The target is a two-component response regulator from Lactobacillaceae.

Target sequence: MARLDKAGQQNDWQITALTTATSIVVALNQADYDGLLWDVAASNLDTTLATVMLIRETFAHPIIAITTAPSEREQRKLYRAKADAVIDRTIAMSVFSALFDQRTWAYQNAPAPVTTPAPATPPATTYQLGAITVDPTNYTVTKNGQALNLTKKEFQLLVYLLEHQNQVLSREQLLNGVWGYDLLGTSRIVDIHISHLRDKLEDDPKQPQWLKTVRGFGYQLEN

Starting nanobody, numbered sequentially along the chain: QVQLVESGGGLVQPGGSLRLSCAASGRTFSNYDMNWVRQPPGKGLEWVSGISLSGLVTTYADSVEGRFTIIRDNDKKMVYLQMTSLKTEDTAVYYCARTDLPTPPLDYEGQGTQVTVSS

Backbone model:
């Protein structure tokens, strides 16, 4: 409990502790939760399996089972019941926090927004955004003929958004597409780089013409 | 449905070079970002490199940046990984994967291709 309280303060979590399978089912029916942490030792494996299978039918968020020294058999059954992870009670809280963030990301983006065939912009030698010209081949951006100094990541983010122009991309899609899948940390770096791009490209960064926020979904380059 | 077939692996000495190929099938190949992932012996899958739809944006894991180059040819439905300055740590089975799946890696996209870097 104290370990979870500390992690909650660091990650802005609201934690509700429940002691019975029945109270968990009732709580999930009465309120919205972003995830479920299930301590198998608080009940027993059979009750855990039955309850997780029941909850999974309507609960589209992470279900993480906590056990001590999980056996192969115990793990197999929990995954078959559709738990998202089985962790040892002694897990480092930094690892647990990253695991929970990853599982939350998976549910927020599942099914991952299908890169449906929106017409890919033909490989153009340049892109035009009003008075802004972007040349991906020569790595240059100009506004009214005057060069803009973008960092490598700002330039890559801009080009990635141009490739998907008029399409909403989630923060996680942008993170993975521009920074890659091995970056430790949060999608907050995307927000920072969008802000930097707005400062350099938009006439009014607070009312962007091109680099739009789509609240709850991500960002879109409207052209 | 896209099917992905990797090839081009082999045995090479440290400092050597290889080019991996990924042949894709399916009529919408150019609508997907493509990636290389690898599984070193006795370890889990790790992401290596990614390339955007048109090939204009490329990404690399820190451990391979400057040594590996990802390339795509949308007309031939091919993705390549040009590997240079190979190290023993690069020994793995290499898979190509598209990005419409969650991270981490895609156990069932293809058979993979073995790269062994050994003196």
């Amino acid at each position: 409990m104290a370990r979870l309280d500390k992690a909650g303060q660091q990650n802005d979590w609201q934690i509700t502790a429940l002691t019975t399978a029945t109270s968990i089912v009732v709580a999930l029916n009465q309120a919205d939760y972003d995830g479920l942490l299930w301590d198998v030792a608080a009940s027993n494996l059979d009750t855990t399996l039955a309850t997780v299978m029941l909850i999974r039918e309507t609960f589209a968020h992470p279900i993480i089972a906590i056990t001590t020294a999980p056996s192969e058999r115990e793990q197999r059954k929990l995954y078959r019941a559709k738990a998202d992870a089985v962790i040892d009670r002694t897990i480092a809280m930094s690892v647990f926090s990253a695991l929970f963030d990853q599982r939350t990301w998976a549910y927020q983006n599942a099914p991952a927004p299908v890169t449906t065939p929106a017409p890919a912009t033909p490989p153009a030698t340049t892109y035009q955004l009003g008075a802004i010209t972007v040349d991906p081949t020569n790595y240059t951006v100009t506004k009214n003929g005057q060069a803009l100094n973008l960092t490598k990541k700002e330039f890559q983010l801009l080009v990635y958004l141009l490739e998907h122009q008029n399409q909403v991309l989630s923060r996680e899609q942008l993170l993975n597409g521009v920074w890659g899948y091995d970056l430790l940390g949060t999608s907050r770096i995307v927000d920072i780089h969008i802000s930097h791009l707005r400062d350099k490209l938009e006439d009014d960064p607070k009312q962007p013409q091109w680099l739009k926020t789509v609240r709850g979904f991500g960002y879109q380059l409207e052209n | 449905q896209v099917q992905l077939v990797e090839s081009g692996g082999g045995l090479v000495q440290p400092g050597g070079s290889l080019r991996l190929s990924c042949a894709a099938s399916g009529r919408t190949f150019s609508n997907y970002d493509m990636n290389w992932v690898r599984q070193p012996p006795g370890k889990g899958l790790e992401w290596v490199s990614g390339i955007s739809l048109s090939g204009l944006v490329t990404t690399y894991a820190d451990s391979v940046e400057g040594r590996f180059t990802i390339i795509r040819d949308n007309d031939k439905k091919m993705v390549y990984l040009q590997m240079t300055s190979l190290k023993t740590e690069d020994t793995a089975v290499y898979y190509c994967a598209r990005t419409d799946l969650p991270t981490p890696p895609l156990d069932y996209e293809g058979q993979g291709t073995q790269v062994t870097v050994s003196s």

Every structure and binding outcome here is a computational prediction, and none comes from an assay.

Does predicted binding go down after D33A/L53R/D100G? In the starting binder, the first reference, D33 hydrogen-bonds to and rests against target Y160, L53 lies against target H164, and D100 has no steady partner.

Yes, it goes down sharply, and the reference stays. The variant cannot be placed reliably on the target. Alanine cannot make the side-chain hydrogen bond to Y160, a plausible cause, although the three mutations cannot be separated.

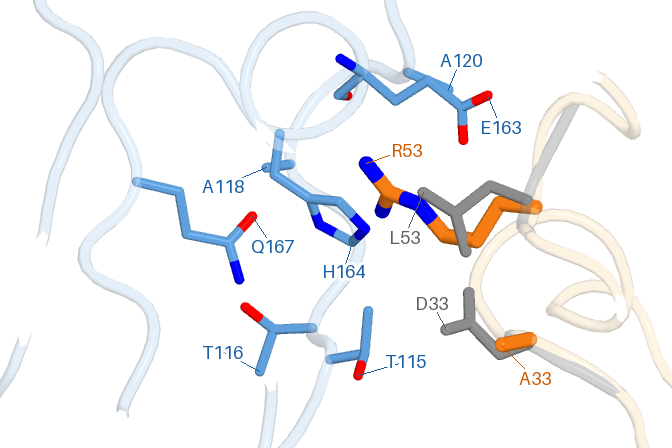
Binder mutations D33A and L53R near target Y160, E163 and H164, with old side chains gray, new ones orange and target residues blue. Only one of the repeated predictions is pictured each time, with dashes for its possible hydrogen bonds; a bond that most other predictions lack is treated as absent in the text.

Would S54F/L56F be a gain or a loss for predicted binding? Binder S54 hydrogen-bonds to target E163, while L56 sits against target P136, V159 and E163.

A gain, and this becomes the reference. In a shifted pose, F54 leans on E163 and bonds to it through the backbone. F56 keeps the leucine's partners and adds Y127, on a target strand. The rings may cover more surface, but neither can be credited alone.

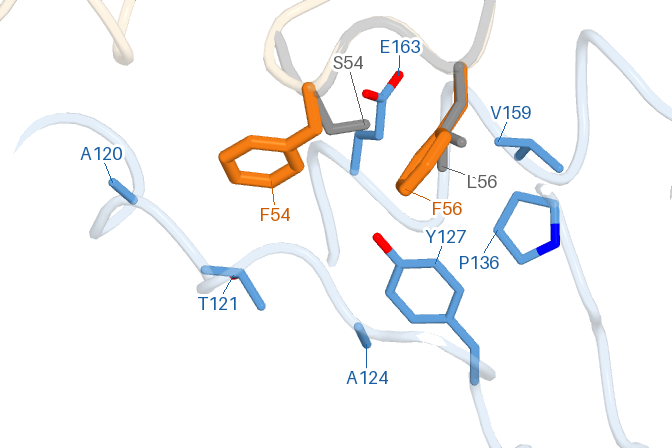
Binder mutations S54F and L56F near target Y127, P136, V159 and E163.

How does F56R/V57A/T103Y compare with the reference? Binder F56 touches target Y127, P136, V159 and E163, V57 meets the target helix at Q156, V159 and Y160, and T103 has no lasting contact.

It is predicted to underperform badly and is dropped. No dependable bound structure emerges. Putting a charge on a largely nonpolar patch while shrinking the neighboring valine probably spoils the fit.

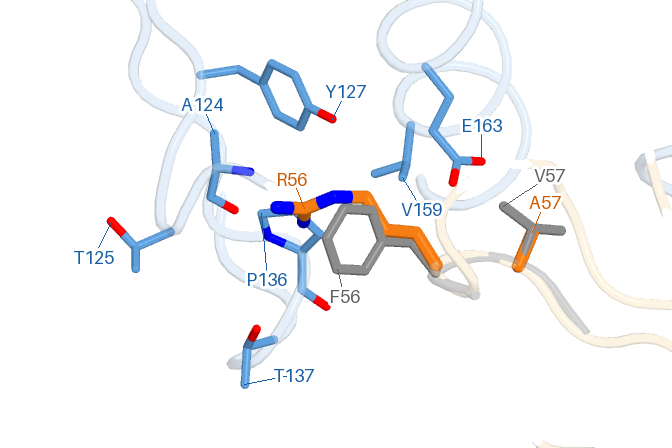
Binder mutations F56R and V57A beside target Y127, P136 and V159.

Is it true that F54S/P104L/P105K would leave predicted binding unaffected? Binder F54 engages target E163, P104 only grazes target Y181, and P105 has no steady partner.

No, binding is predicted to rise, and all three mutations carry forward. The pose shifts, with S54 bonding to and touching E163. L104 settles against target E172 and Q173 and makes a backbone hydrogen bond to Y181, while K105 stays unengaged. Binder L53 and L101 gain backbone bonds to target E163 and Q173 respectively, though F56 leaves Y127 and E163. Replacing two rigid prolines may let the binder loop fit the target more closely.

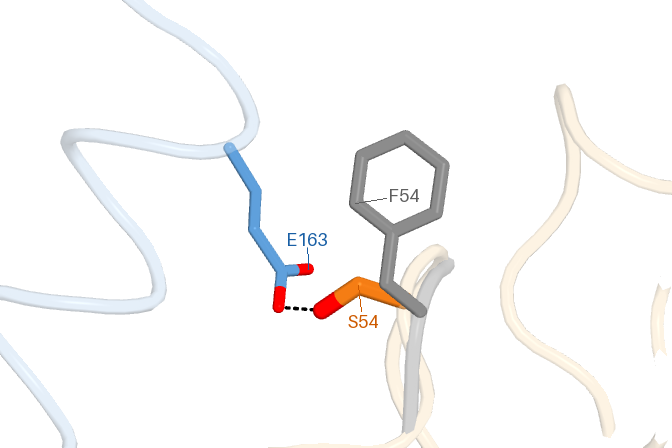
Binder mutation F54S beside target E163.

Does S52T/L53R/F56L give better predicted affinity than the reference? Binder S52 touches target Y160 and hydrogen-bonds to E163, L53 contacts target E163 and H164, and F56 rests on target P136.

No, predicted affinity is much poorer, so the reference holds. T52 keeps the serine's contacts, R53 touches H164 and bonds to the E163 backbone, and L56 meets target P136, V159 and E163. As the pose shifts, binder L104 reaches target N176, but D33 no longer presses against Y160. That loss may matter, though the contacts hardly explain so large a fall.

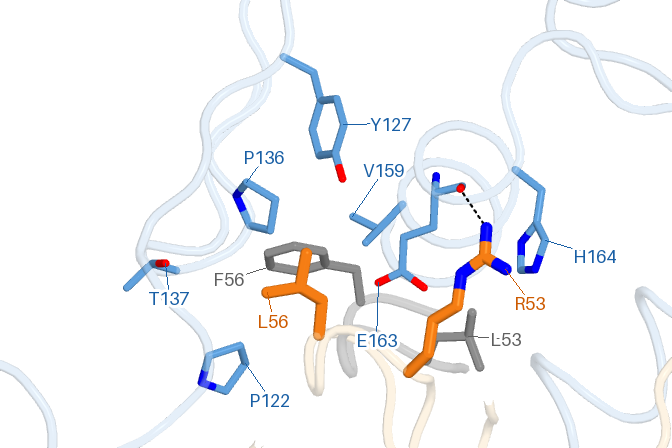
Binder mutations L53R and F56L near target P136, V159, E163 and H164.

Is the D33S/S52N/L106Y variant predicted to bind worse than the reference? Binder D33 and S52 both touch target Y160, hydrogen-bonding to Y160 and E163 respectively, and L106 lies against target Y181.

Yes, it is computed to be far worse and is set aside, with no trustworthy pose. Serine and asparagine are polar, but hydrogen bonds depend on reach and angle, so the altered lengths may not suit these sites.

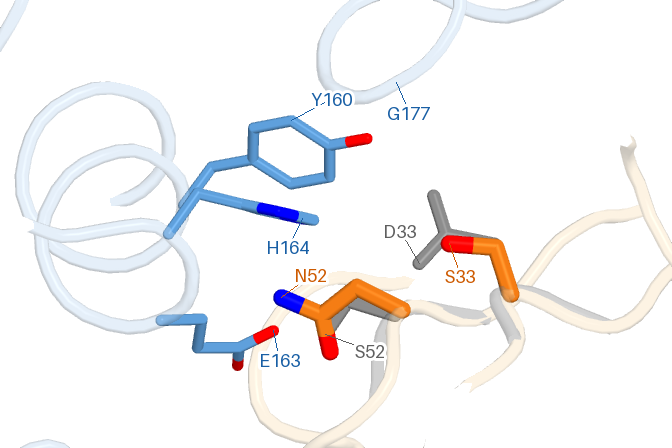
Binder mutations D33S and S52N near target Y160 and E163.

After F56Y/T99W/L106I, does predicted binding go down? Binder F56 rests on target P136, while T99 brushes target Y181 and L106 sits against it.

Yes, it drops steeply, and nothing is kept. Y56 touches target P136 and V159, W99 reaches target Q173, N176 and G177, and I106 retains Y181. The pose moves, and binder D62 loses both its backbone bond to target D182 and the close approach of their like charges. The bulky tryptophan may win its contacts by displacing the binder, though its effect is not isolated.

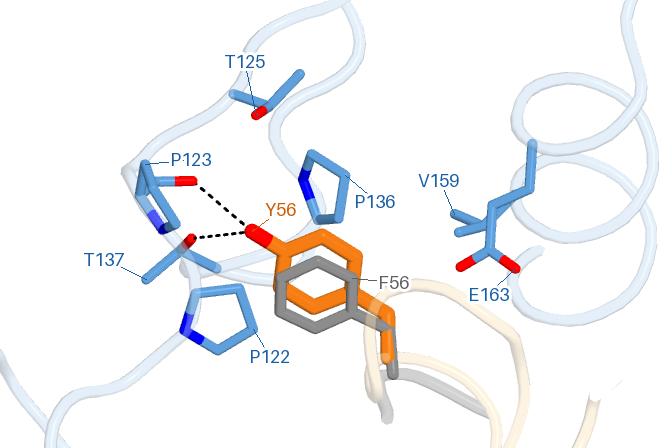
Binder mutation F56Y near target P136, V159 and E163.

Would L53N/F56M/L106I be a gain or a loss in the predictions? Binder L53 bonds through its backbone to target E163 and leans on H164, F56 touches target P136, and L106 touches target Y181.

A large loss, leaving the reference unchanged. N53 only skims E163 and H164, M56 meets target P123 and P136, and I106 keeps Y181. The shifted binder gains a T58 backbone bond to target Q156 and an E65 salt bridge to target K152, but V57 leaves Q156 and L101 loses its bond to target Q173. A looser hold around E163 and H164 may contribute.

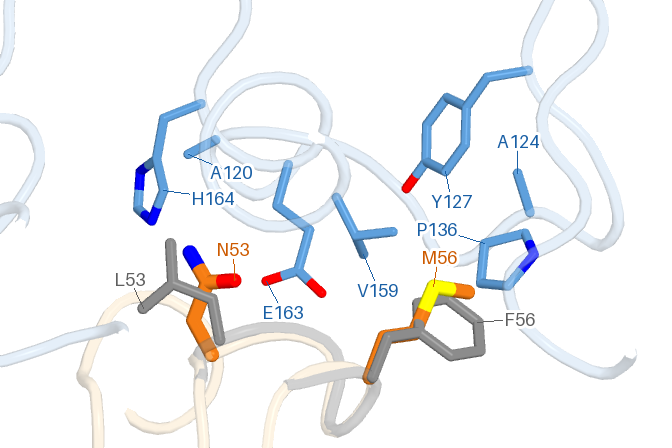
Binder mutations L53N and F56M near target P136, E163 and H164.

How does S52Y/L53I/L101F fare against the reference? Binder S52 and L53 together contact target Y160, E163 and H164, while L101 lies against target Q173 and bonds to it through the backbone.

It is expected to underperform by a wide margin and is discarded. No reliable complex is found. Tyrosine may be too large for the serine's place beside the helix, although either accompanying mutation could also hurt.

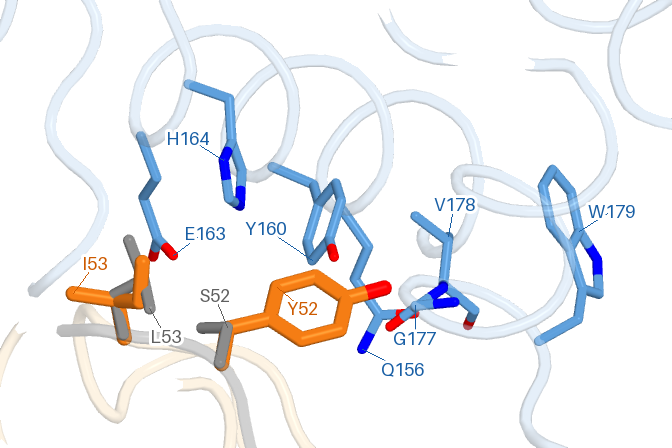
Binder mutations S52Y and L53I near target Y160, E163 and H164.

Is it true that P102Y/L106F would make no difference to predicted binding? Binder P102 lightly touches target Q173, and L106 rests against target Y181.

No, binding is predicted to drop, so the reference remains. Y102 merely grazes target E57, and F106 still meets Y181. In the altered pose, binder L104 loses its backbone bond to Y181, which may account for the decline.

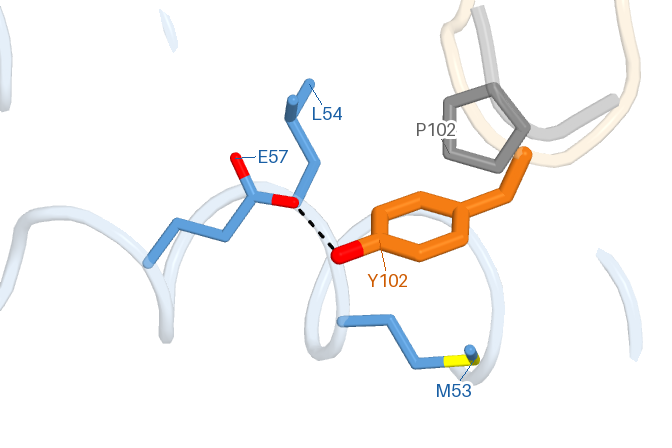
Binder mutation P102Y near target M53, L54 and E57.

Does D33I/L53R/F56L improve predicted affinity over the reference? Binder D33 hydrogen-bonds to target Y160, L53 contacts target E163 and H164, and F56 touches target P136.

No, modelled affinity is far poorer, and the variant is dropped without a dependable pose. Isoleucine cannot replace the aspartate's hydrogen bond. However, L53R/F56L also accompanies a large loss when D33 is intact, so D33I need not be the sole cause.

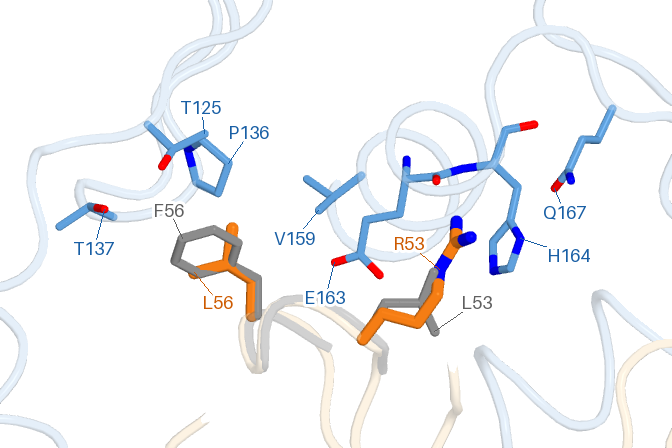
Binder mutations L53R and F56L beside target P136, E163 and H164.

Is the S54R/T58N/T59R variant expected to bind worse than the reference? Binder S54 hydrogen-bonds to target E163, T58 skims target Q156, and T59 lies along target V178, W179 and G180.

No, it is predicted to be better, and this step sets a new reference. R54 and N58 make backbone bonds to E163 and Q156 respectively. R59 hydrogen-bonds to the backbone of target N176 and G177 and lies against G177, W179 and G180. Arginine plausibly suits this helix end, where carbonyls tend to be exposed, though it is not tested alone. The pose also shifts, adding a backbone bond from binder F56 to E163, a salt bridge from E65 to target K152, and contact between L104 and N176.

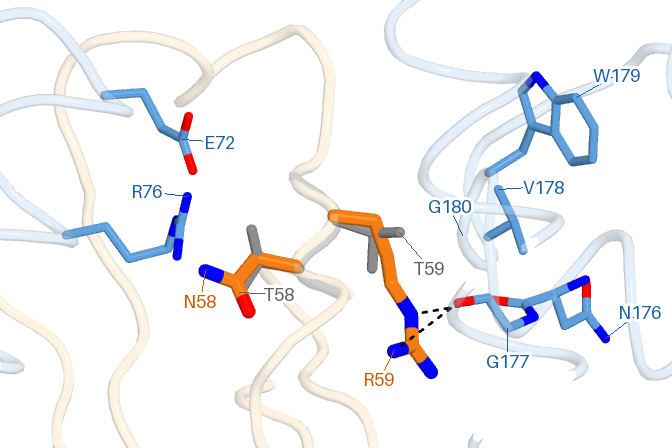
Binder mutations T58N and T59R with target N176, G177, W179 and G180.

Does predicted binding fall with N35Y/S52P/F56E? Binder N35 just reaches target Y181, S52 engages target Y160 and E163, and F56 covers target P136, V159 and E163.

Yes, it falls a long way, and the reference stands. The binder's placement becomes uncertain. Proline removes a hydroxyl and constrains the backbone, while glutamate brings negative charge near E163, so either could be responsible.

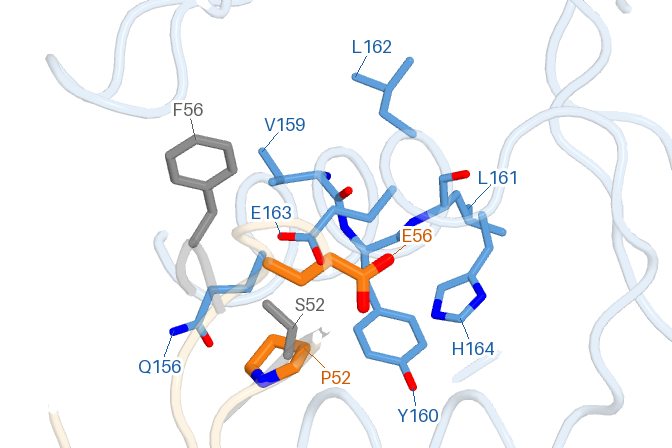
Binder mutations S52P and F56E near target V159, Y160 and E163.

Is D33F/R59L/L106W a gain or a loss for modelled binding? Binder D33 bonds to target Y160, R59 bonds to the target backbone at N176 and G177, and L106 touches target Y181.

A heavy loss, and it is not carried forward. No pose is reliable enough to inspect, but phenylalanine and leucine side chains cannot hydrogen-bond, so two polar anchors probably disappear together.

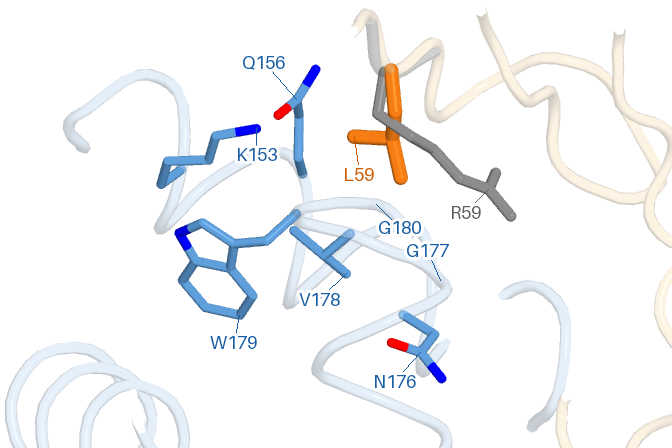
Binder mutation R59L near target N176, G177, W179 and G180.

How does F56L/N58P stand relative to the reference? Binder F56 sits against target P136, V159 and E163, with a backbone bond to E163, and N58 has a backbone bond to target Q156.

It is predicted to roughly match the reference, which is retained. Despite a shift in pose, L56 keeps all those contacts, while P58 loses the bond and only brushes Q156. This suggests that leucine can serve at position 56 and that the bond to Q156 is dispensable, unless opposing effects cancel.

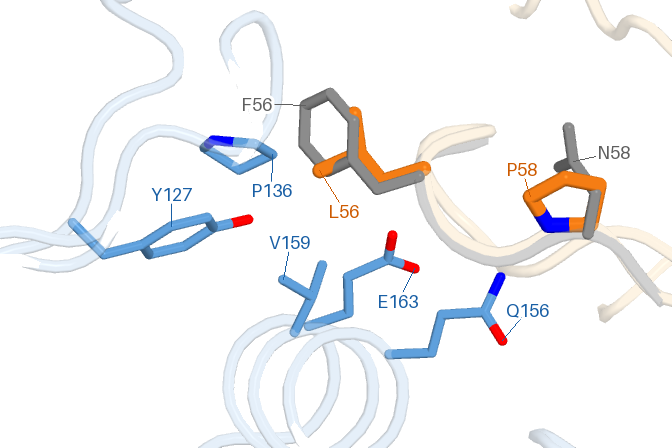
Binder mutations F56L and N58P near target P136, Q156, V159 and E163.

Is it true that N35I/V57W/L104D would leave predicted binding unchanged? Binder N35 grazes target Y181, V57 fits against target Q156, V159 and Y160, and L104 contacts target E172, Q173, N176 and Y181.

No, binding is predicted to drop severely, and the mutations are discarded. With no credible pose, the reasons are conjecture: tryptophan may crowd the helix, and aspartate may be repelled by E172.

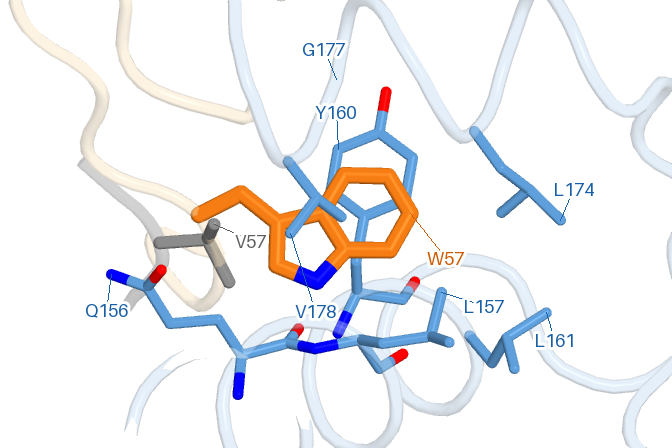
Binder mutation V57W near target Q156, Y160 and V178.

Does D33V/L53S/R54H give higher computed affinity than the reference? Binder D33 bonds to target Y160, L53 leans on target H164, and both L53 and R54 make backbone bonds to target E163.

No, computed affinity is much lower, and the reference stays. The variant finds no convincing placement. Valine gives up the hydrogen bond to Y160 and serine offers H164 less surface, both plausible costs.

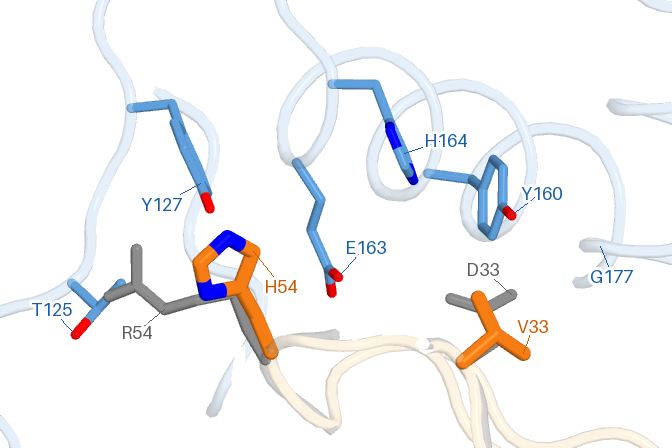
Binder mutations D33V and R54H near target Y160, E163 and H164.

The best design in the series carries S54R/L56F/T58N/T59R/P104L/P105K. It is predicted to bind far better than the start, and its interface is modelled with confidence.

Its sequence: QVQLVESGGGLVQPGGSLRLSCAASGRTFSNYDMNWVRQPPGKGLEWVSGISLRGFVNRYADSVEGRFTIIRDNDKKMVYLQMTSLKTEDTAVYYCARTDLPTLKLDYEGQGTQVTVSS

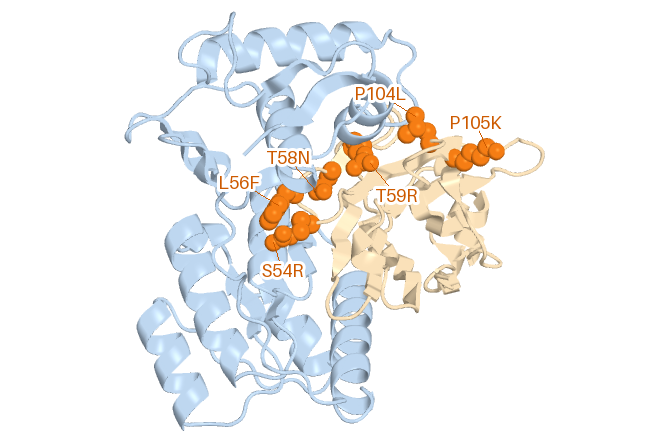
The whole final complex, with the target pale blue, the binder pale orange and side chains that differ from the start as orange spheres.

Along the target helix from Q156 to H164, the predictions favor a binder with hydrogen-bonding D33, small polar S52, nonpolar L53 and compact V57. Every variant altering one of these fares far worse, although always alongside other mutations. Binder position 56 suits phenylalanine or leucine against target P136 and V159. Position 54 is more permissive, perhaps because its backbone can bond to target E163.

Across target E172 to D182, the predictions favor a long hydrogen-bond donor, arginine, at binder position 59 and leucines at 101, 104 and 106, with aromatic W47 against the target loop. Acidic binder E65 adds a salt bridge to target K152. The predictions disfavor combinations that put charge at binder positions 53, 56 or 104, place large rings at 52, 57, 99 or 106, or remove the side-chain hydrogen bonds at 33 and 59.